Biochemist: The target is bacterial sporulation initiation phosphotransferase F: MRVLIVDDDEQIRALLQEVMEWAGFNVAVAENGRVAMRLQEQRPADLVITDLIMPEQEGLETITSLKRIYKDIKIIAISGGGRIGPEAYLPAALELGADRIFSKPFDVQEIVDAVKALLEMP

The starting nanobody, numbered sequentially along its chain, is: EVQLVESGGGLVQPGGSLRLSCAASGFTFGYLYMSWVRQAPGKGLEWVAVIDHLGDKIDYVDSVKGRFTISRDNAKKSLYLQMNSLRAEDTAVYYCARTFFFTREINDVFMVRGQGTLVTVSS

The predicted pose of the binder on its target:
């Protein structure tokens, strides 16, 4: 199972990569939505974890683009708040097709459990 | 790089108290669960306590319940173990460790550790 992590924060990308690899997933990382879409085209992931607040392409646009192109893709959306806090972006992410949402600071155990549940793993 | 540095160990009489500290760097401390583990002379590793990333969920091995208190300060990237009513069987090298899960299993918690701090409880 392959997971794509999209976050402009290098420390969060490194954390999630370490956690997902430890949990047994193959992992790709992207610093923004544009890189994420290119990586997805080359080697499609089964699940995408994306931050909603990113410079080049906002996470909501990334969700919309992924769901338009990849019908069965699973999406976890994360928000650290940005200018207006996570409560403004997370409901929109669900409406646009995110399968789960989390606020920063997230619980890494809950993220791993959500990935396994969405990918129907034990 | 990930670093964990334990301190606060020493020689103490039975019934005494010590406070152990663990300074963390090189990772996102506030997102990870933390544990204390110990190794008594000539014995294997034993899980002692675990605390979640927010300090809300905590568990202890039965032998230290009511005597030890784990805590953390995410702003200072520090983990603590307050040890009261110390007994000879608490003599060990104490390590802090990080983990991705809330677990009591030693094999699940021992991913990265420091050099440890020695606690000796003796008359």
């Amino acid at each position: 199972m392959r997971v794509l992590i999209v976050d402009d924060d290098e420390q969060i990308r490194a954390l999630l990569q370490e956690v997902m690899e430890w949990a047994g997933f193959n992992v790709a990382v992207a610093e923004n939505g544009r890189v994420a879409m290119r990586l997805q085209e080359q080697r499609p992931a089964d699940l995408v974890i994306t931050d909603l607040i990113m410079p080049e392409q906002e996470g909501l646009e990334t969700i919309t683009s992924l769901k338009r192109i990849y019908k069965d893709i699973k999406i976890i959306a994360i928000s650290g708040g940005g200018r207006i806090g996570p409560e403004a972006y997370l409901p929109a992410a669900l409406e646009l097709g995110a399968d789960r949402i989390f606020s920063k600071p997230f619980d890494v155990q809950e993220i791993v459990d959500a990935v396994k549940a969405l990918l129907e793993m034990p | 790089e990930v670093q964990l540095v334990e301190s606060g160990g020493g020689l103490v009489q039975p019934g005494g108290s010590l406070r152990l500290s663990c300074a963390a760097s090189g990772f996102t401390f506030g997102y990870l669960y933390m544990s204390w583990v110990r190794q008594a002379p000539g014995k294997g590793l034993e899980w002692v306590a675990v605390i979640d990333h927010l300090g809300d969920k905590i568990d202890y091995v039965d032998s230290v319940k009511g005597r030890f208190t784990i805590s953390r300060d995410n702003a200072k990237k520090s983990l603590y173990l307050q040890m009261n009513s110390l007994r000879a069987e608490d003599t060990a090298v104490y390590y802090c460790a990080r983990t991705f899960f809330f677990t009591r299993e030693i094999n699940d918690v021992f991913m990265v550790r420091g050099q440890g701090t020695l606690v000796t409880v003796s008359s």

Structural biologist: All structures and binding effects here are computed predictions, not measurements.

Biochemist: What does F100L in the binder's CDR3 do?

Structural biologist: It is predicted to destabilize the complex. F100 lies against the target's helical residues E18, V19 and W22. The leucine design has no reliable pose, so I can only infer that a smaller side chain covers this patch less well.

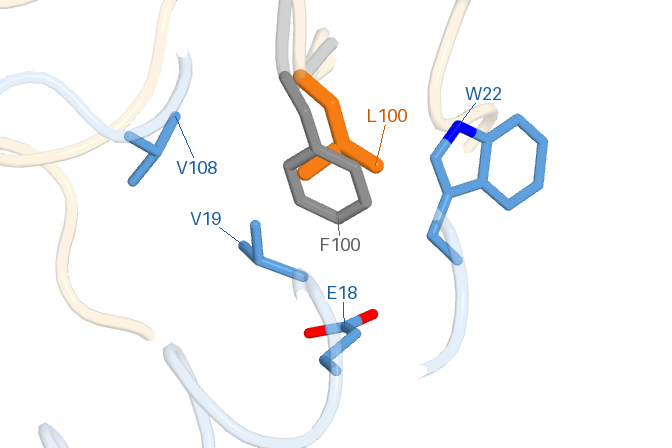
F100L beside target E18, V19, W22 and V108, with the old side chain gray, the new one orange and target residues blue. Dashes in these pictures mark polar contacts in a single prediction; only those that persist from model to model count as bonds in the text.

Biochemist: And Y31M, in CDR1?

Structural biologist: That swap is predicted to destabilize the complex greatly. Y31 spans target I12 and L15 in a helix and P105 and F106 in a loop. Methionine's placement is uncertain, but a flexible chain may bridge them less well than a ring.

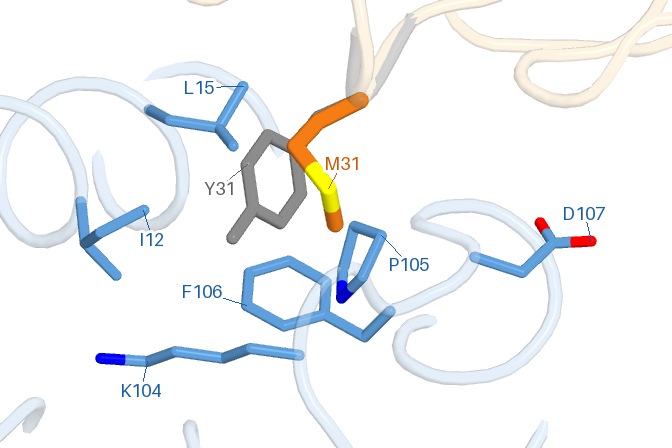
Y31M laid onto the earlier pose, with target I12, L15 and K104 through D107.

Biochemist: What about T28F/H53N?

Structural biologist: Together they are predicted to destabilize the complex severely. Binder T28 in CDR1 touches target Q11, while H53 in CDR2 meets target D107. No dependable pose emerges, and neither swap can be blamed alone.

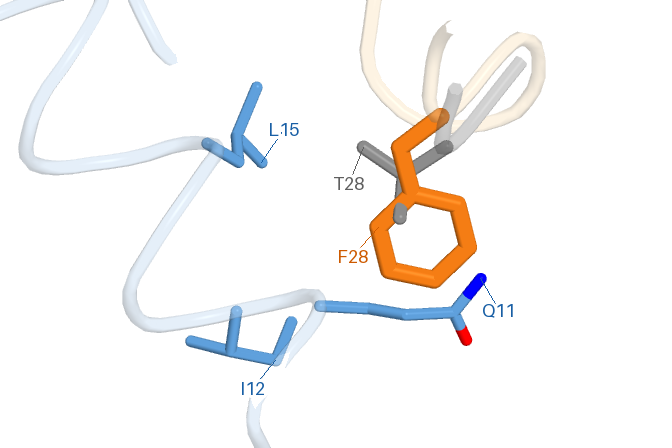
T28F with target Q11, I12 and L15.

Biochemist: How does Y31F/M111V fare?

Structural biologist: The prediction is a less stable complex. Binder position 31 loses its hydroxyl, and M111 in CDR3, which rests on target W22, becomes shorter. Either loss could matter, but the new contacts are uncertain.

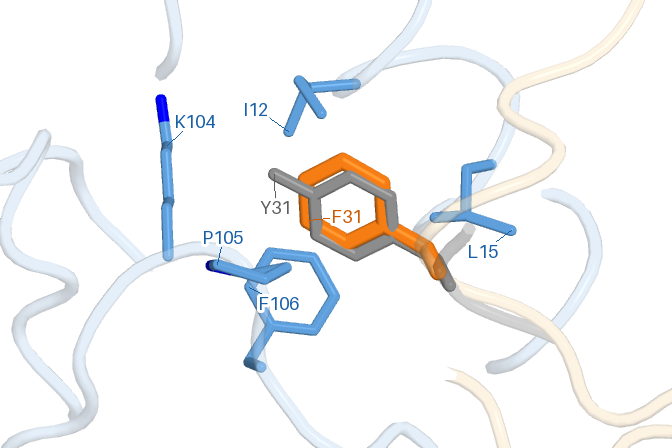
Y31F with target I12, L15, P105 and F106.

Biochemist: What happens with Y33L?

Structural biologist: Leucine is predicted to destabilize the complex. Y33 in CDR1 hydrogen-bonds to target D107 and packs against it and Q109, whereas leucine holds no lasting contact. Binder H53 gains a contact with target F106, apparently too little to compensate.

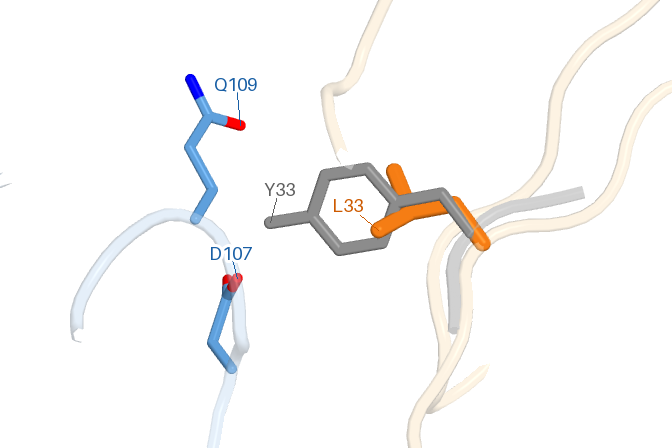
Y33L with target D107 and Q109.

Biochemist: And Y33D at the same position?

Structural biologist: This too is predicted to destabilize the complex. The pose is unresolved, but aspartate lacks tyrosine's ring and reach, and its negative charge may repel target D107.

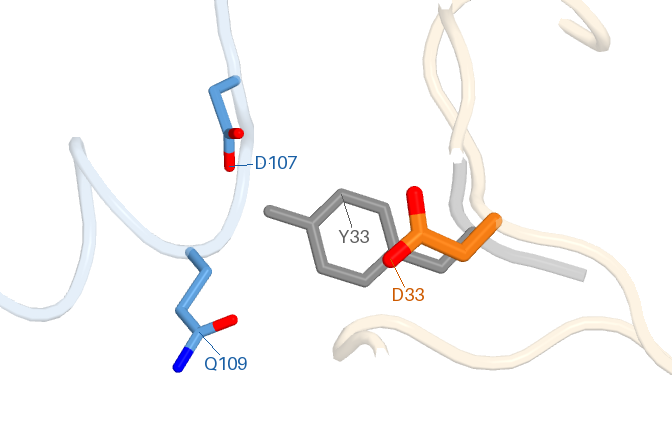
Y33D with target D107 and Q109.

Biochemist: What does F101I do in CDR3?

Structural biologist: It is predicted to stabilize the complex, replacing the start as the best design so far. Both side chains contact target W22 and Q109, so the contacts don't explain the gain. Perhaps the compact isoleucine fits more comfortably.

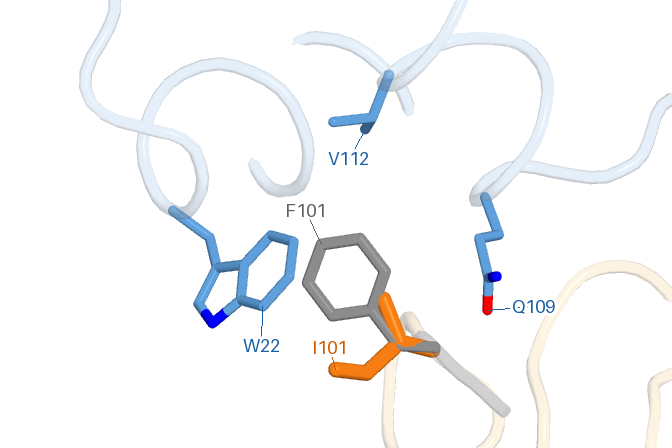
F101I with target W22, Q109 and V112.

Biochemist: Building on that, what about L32S?

Structural biologist: Serine is predicted to destabilize the complex. L32 in CDR1 makes a hydrophobic contact with target L15, which the small, polar serine doesn't maintain.

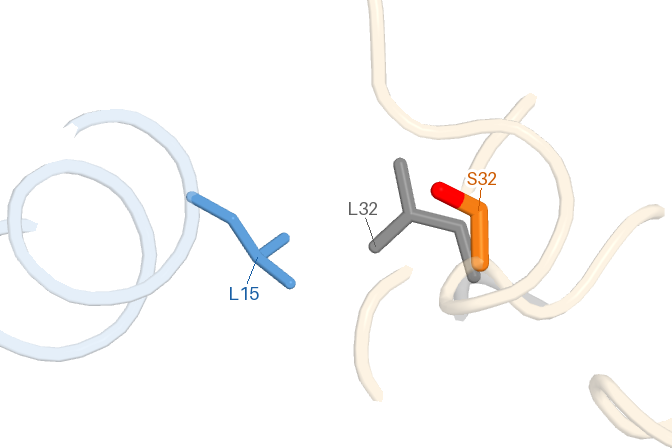
L32S with target L15.

Biochemist: How about F100I?

Structural biologist: A destabilized complex is predicted. Isoleucine keeps target V19 and W22 and reaches V108, but loses E18. Since leucine also falls short here, the site seems to prefer a broad aromatic ring to hydrophobicity alone.

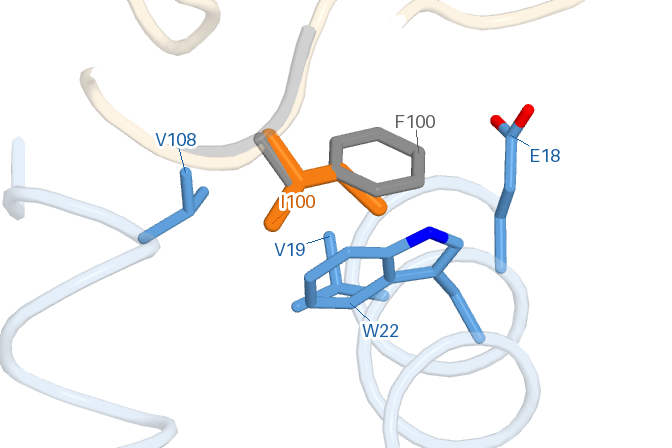
F100I with target E18, V19, W22 and V108.

Biochemist: What comes of T28L?

Structural biologist: This swap is predicted to stabilize the complex, and it joins I101 in the best design so far. Threonine meets only target Q11, while leucine also reaches I12 and L15, probably burying more of that helix's hydrophobic face.

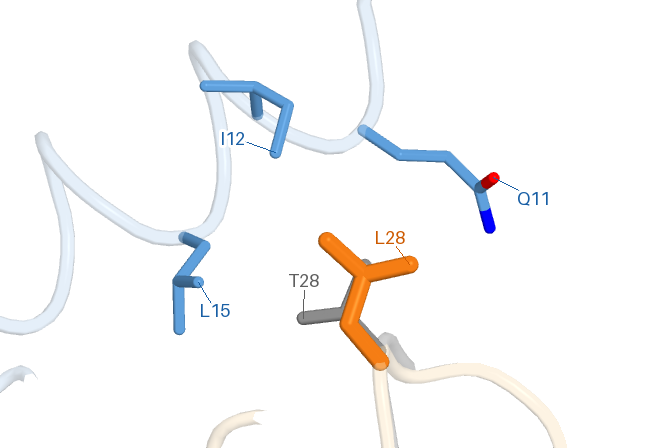
T28L with target Q11, I12 and L15.

Biochemist: And L28F/F110Y?

Structural biologist: The pair is predicted to destabilize the complex. Binder F28 keeps target Q11 and I12 but loses L15. In CDR3, F110 rests on target W22 in the best design so far, and tyrosine gives up that contact. Either loss could be responsible.

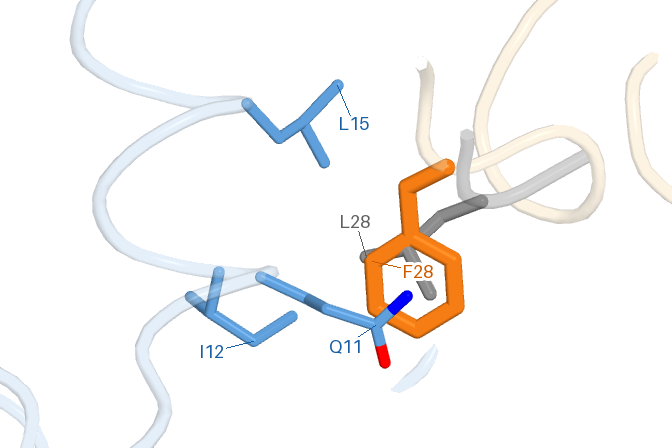
L28F with target Q11, I12 and L15.

Biochemist: What is the effect of L28A/H53L?

Structural biologist: It is predicted to destabilize the complex strongly. Alanine only grazes target Q11, I12 and L15, while binder L53 retains the contact with target D107. Binder Y33 also stops packing against target Q109, and binder F110 against target W22. Shortening residue 28 is a plausible cause, though it isn't isolated.

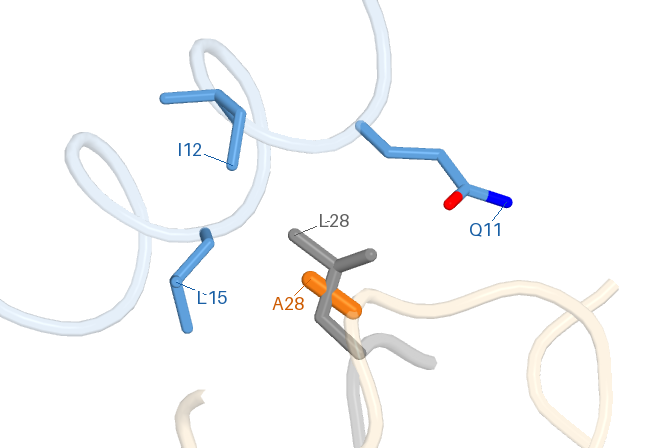
L28A with target Q11, I12 and L15.

Biochemist: Where does L32K/I101L land?

Structural biologist: A large destabilization is predicted, with no trustworthy pose. In the best design so far, L32 touches target L15 and V108, and I101 touches target W22 and Q109. A charge in that first, hydrophobic patch could be costly, although reshaping residue 101 may contribute.

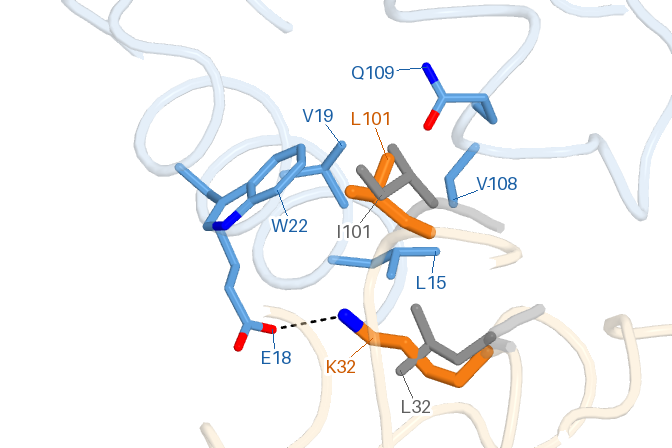
L32K/I101L with target L15, E18, V19, W22, V108 and Q109.

Biochemist: What about D108E in the binder's CDR3?

Structural biologist: Predicted stability is essentially unchanged, so the swap isn't kept. Aspartate has no persistent target contact, and the longer glutamate merely brushes target W22, suggesting a peripheral position.

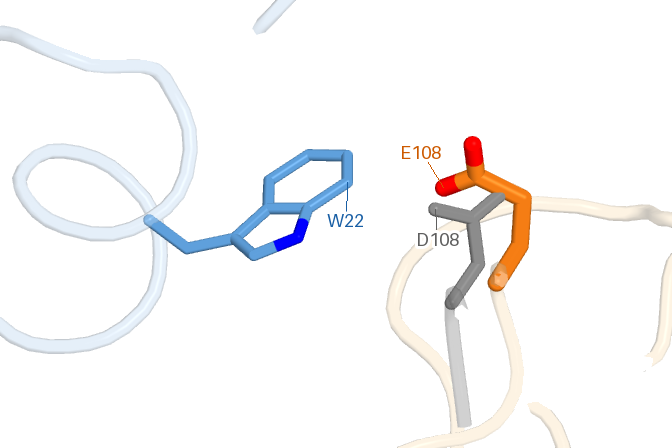
D108E with target W22.

Biochemist: And L32I/F110L?

Structural biologist: These swaps are predicted to stabilize the complex, and both enter the best design so far. I32 keeps target L15 but loses V108, and L110 only skims target W22. Those reduced contacts don't account for the gain, and neither swap can take the credit alone.

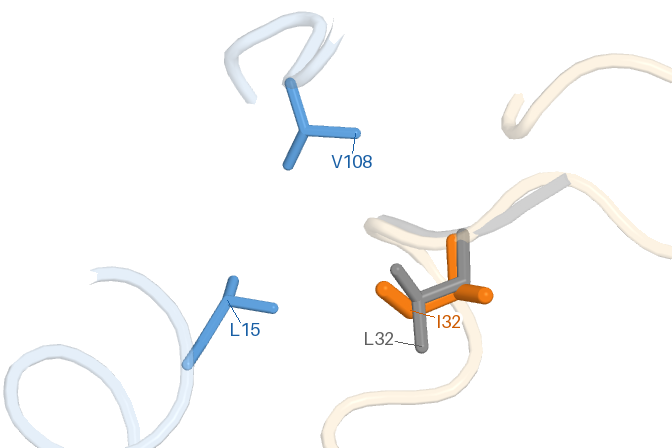
L32I with target L15 and V108.

Biochemist: What does L28E/I32N do?

Structural biologist: Relative to the best design so far, it is predicted to destabilize the complex greatly. Binder L28 covers target Q11, I12 and L15, and binder I32 also leans on L15. The new pose is uncertain, but charged and polar replacements probably suit this largely hydrophobic surface poorly.

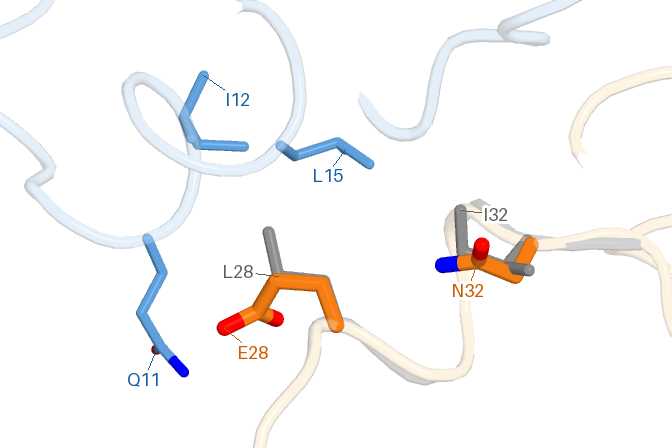
L28E/I32N laid onto the earlier pose, with target Q11, I12 and L15.

Biochemist: How does Y31M/F102E compare?

Structural biologist: It is predicted to destabilize the complex. Binder M31 keeps target L15, P105 and F106 but loses I12. Binder residue 102 in CDR3 still hydrogen-bonds to target Q109 through the backbone. Elsewhere, binder K57 gains a salt bridge to target D107, and binder D108 packs against target W22. The earlier Y31M result points toward the missing ring at 31, though E102's effect isn't separable.

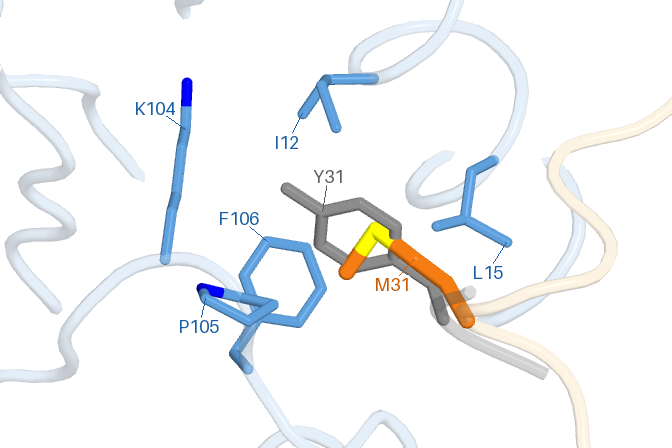
Y31M with target I12, L15, P105 and F106.

Biochemist: Which design is best overall?

Structural biologist: The best design overall carries T28L/L32I/F101I/F110L and is predicted to form a far more stable complex than the start. Its sequence is: EVQLVESGGGLVQPGGSLRLSCAASGFLFGYIYMSWVRQAPGKGLEWVAVIDHLGDKIDYVDSVKGRFTISRDNAKKSLYLQMNSLRAEDTAVYYCARTFIFTREINDVLMVRGQGTLVTVSS

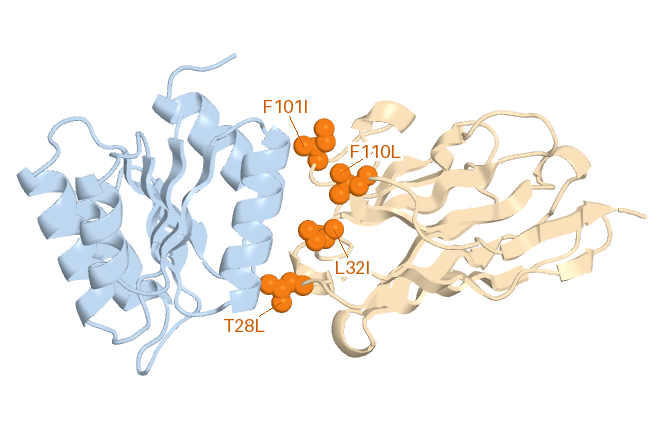
The final complex, target pale blue and binder pale orange, with side chains that differ from the start as orange spheres.

Biochemist: What does this target want from a binder?

Structural biologist: The predictions favor hydrophobic cover for target I12 and L15, with leucine at binder position 28, an aliphatic residue at 32, and Y31 bridging to the target's P105 and F106. Around target W22, they favor the binder's aromatic F100 and smaller I101. L110 is favored in combination with I32.

The modelled polar anchors are binder Y33 to target D107, with binder H53 packed alongside, a salt bridge from binder R98 to target E18, and a backbone hydrogen bond from binder residue 102 to target Q109. The predictions argue against removing the rings at 31, 33 or 100, and against small, polar or charged side chains at 28 and 32, though some of that evidence comes from paired swaps.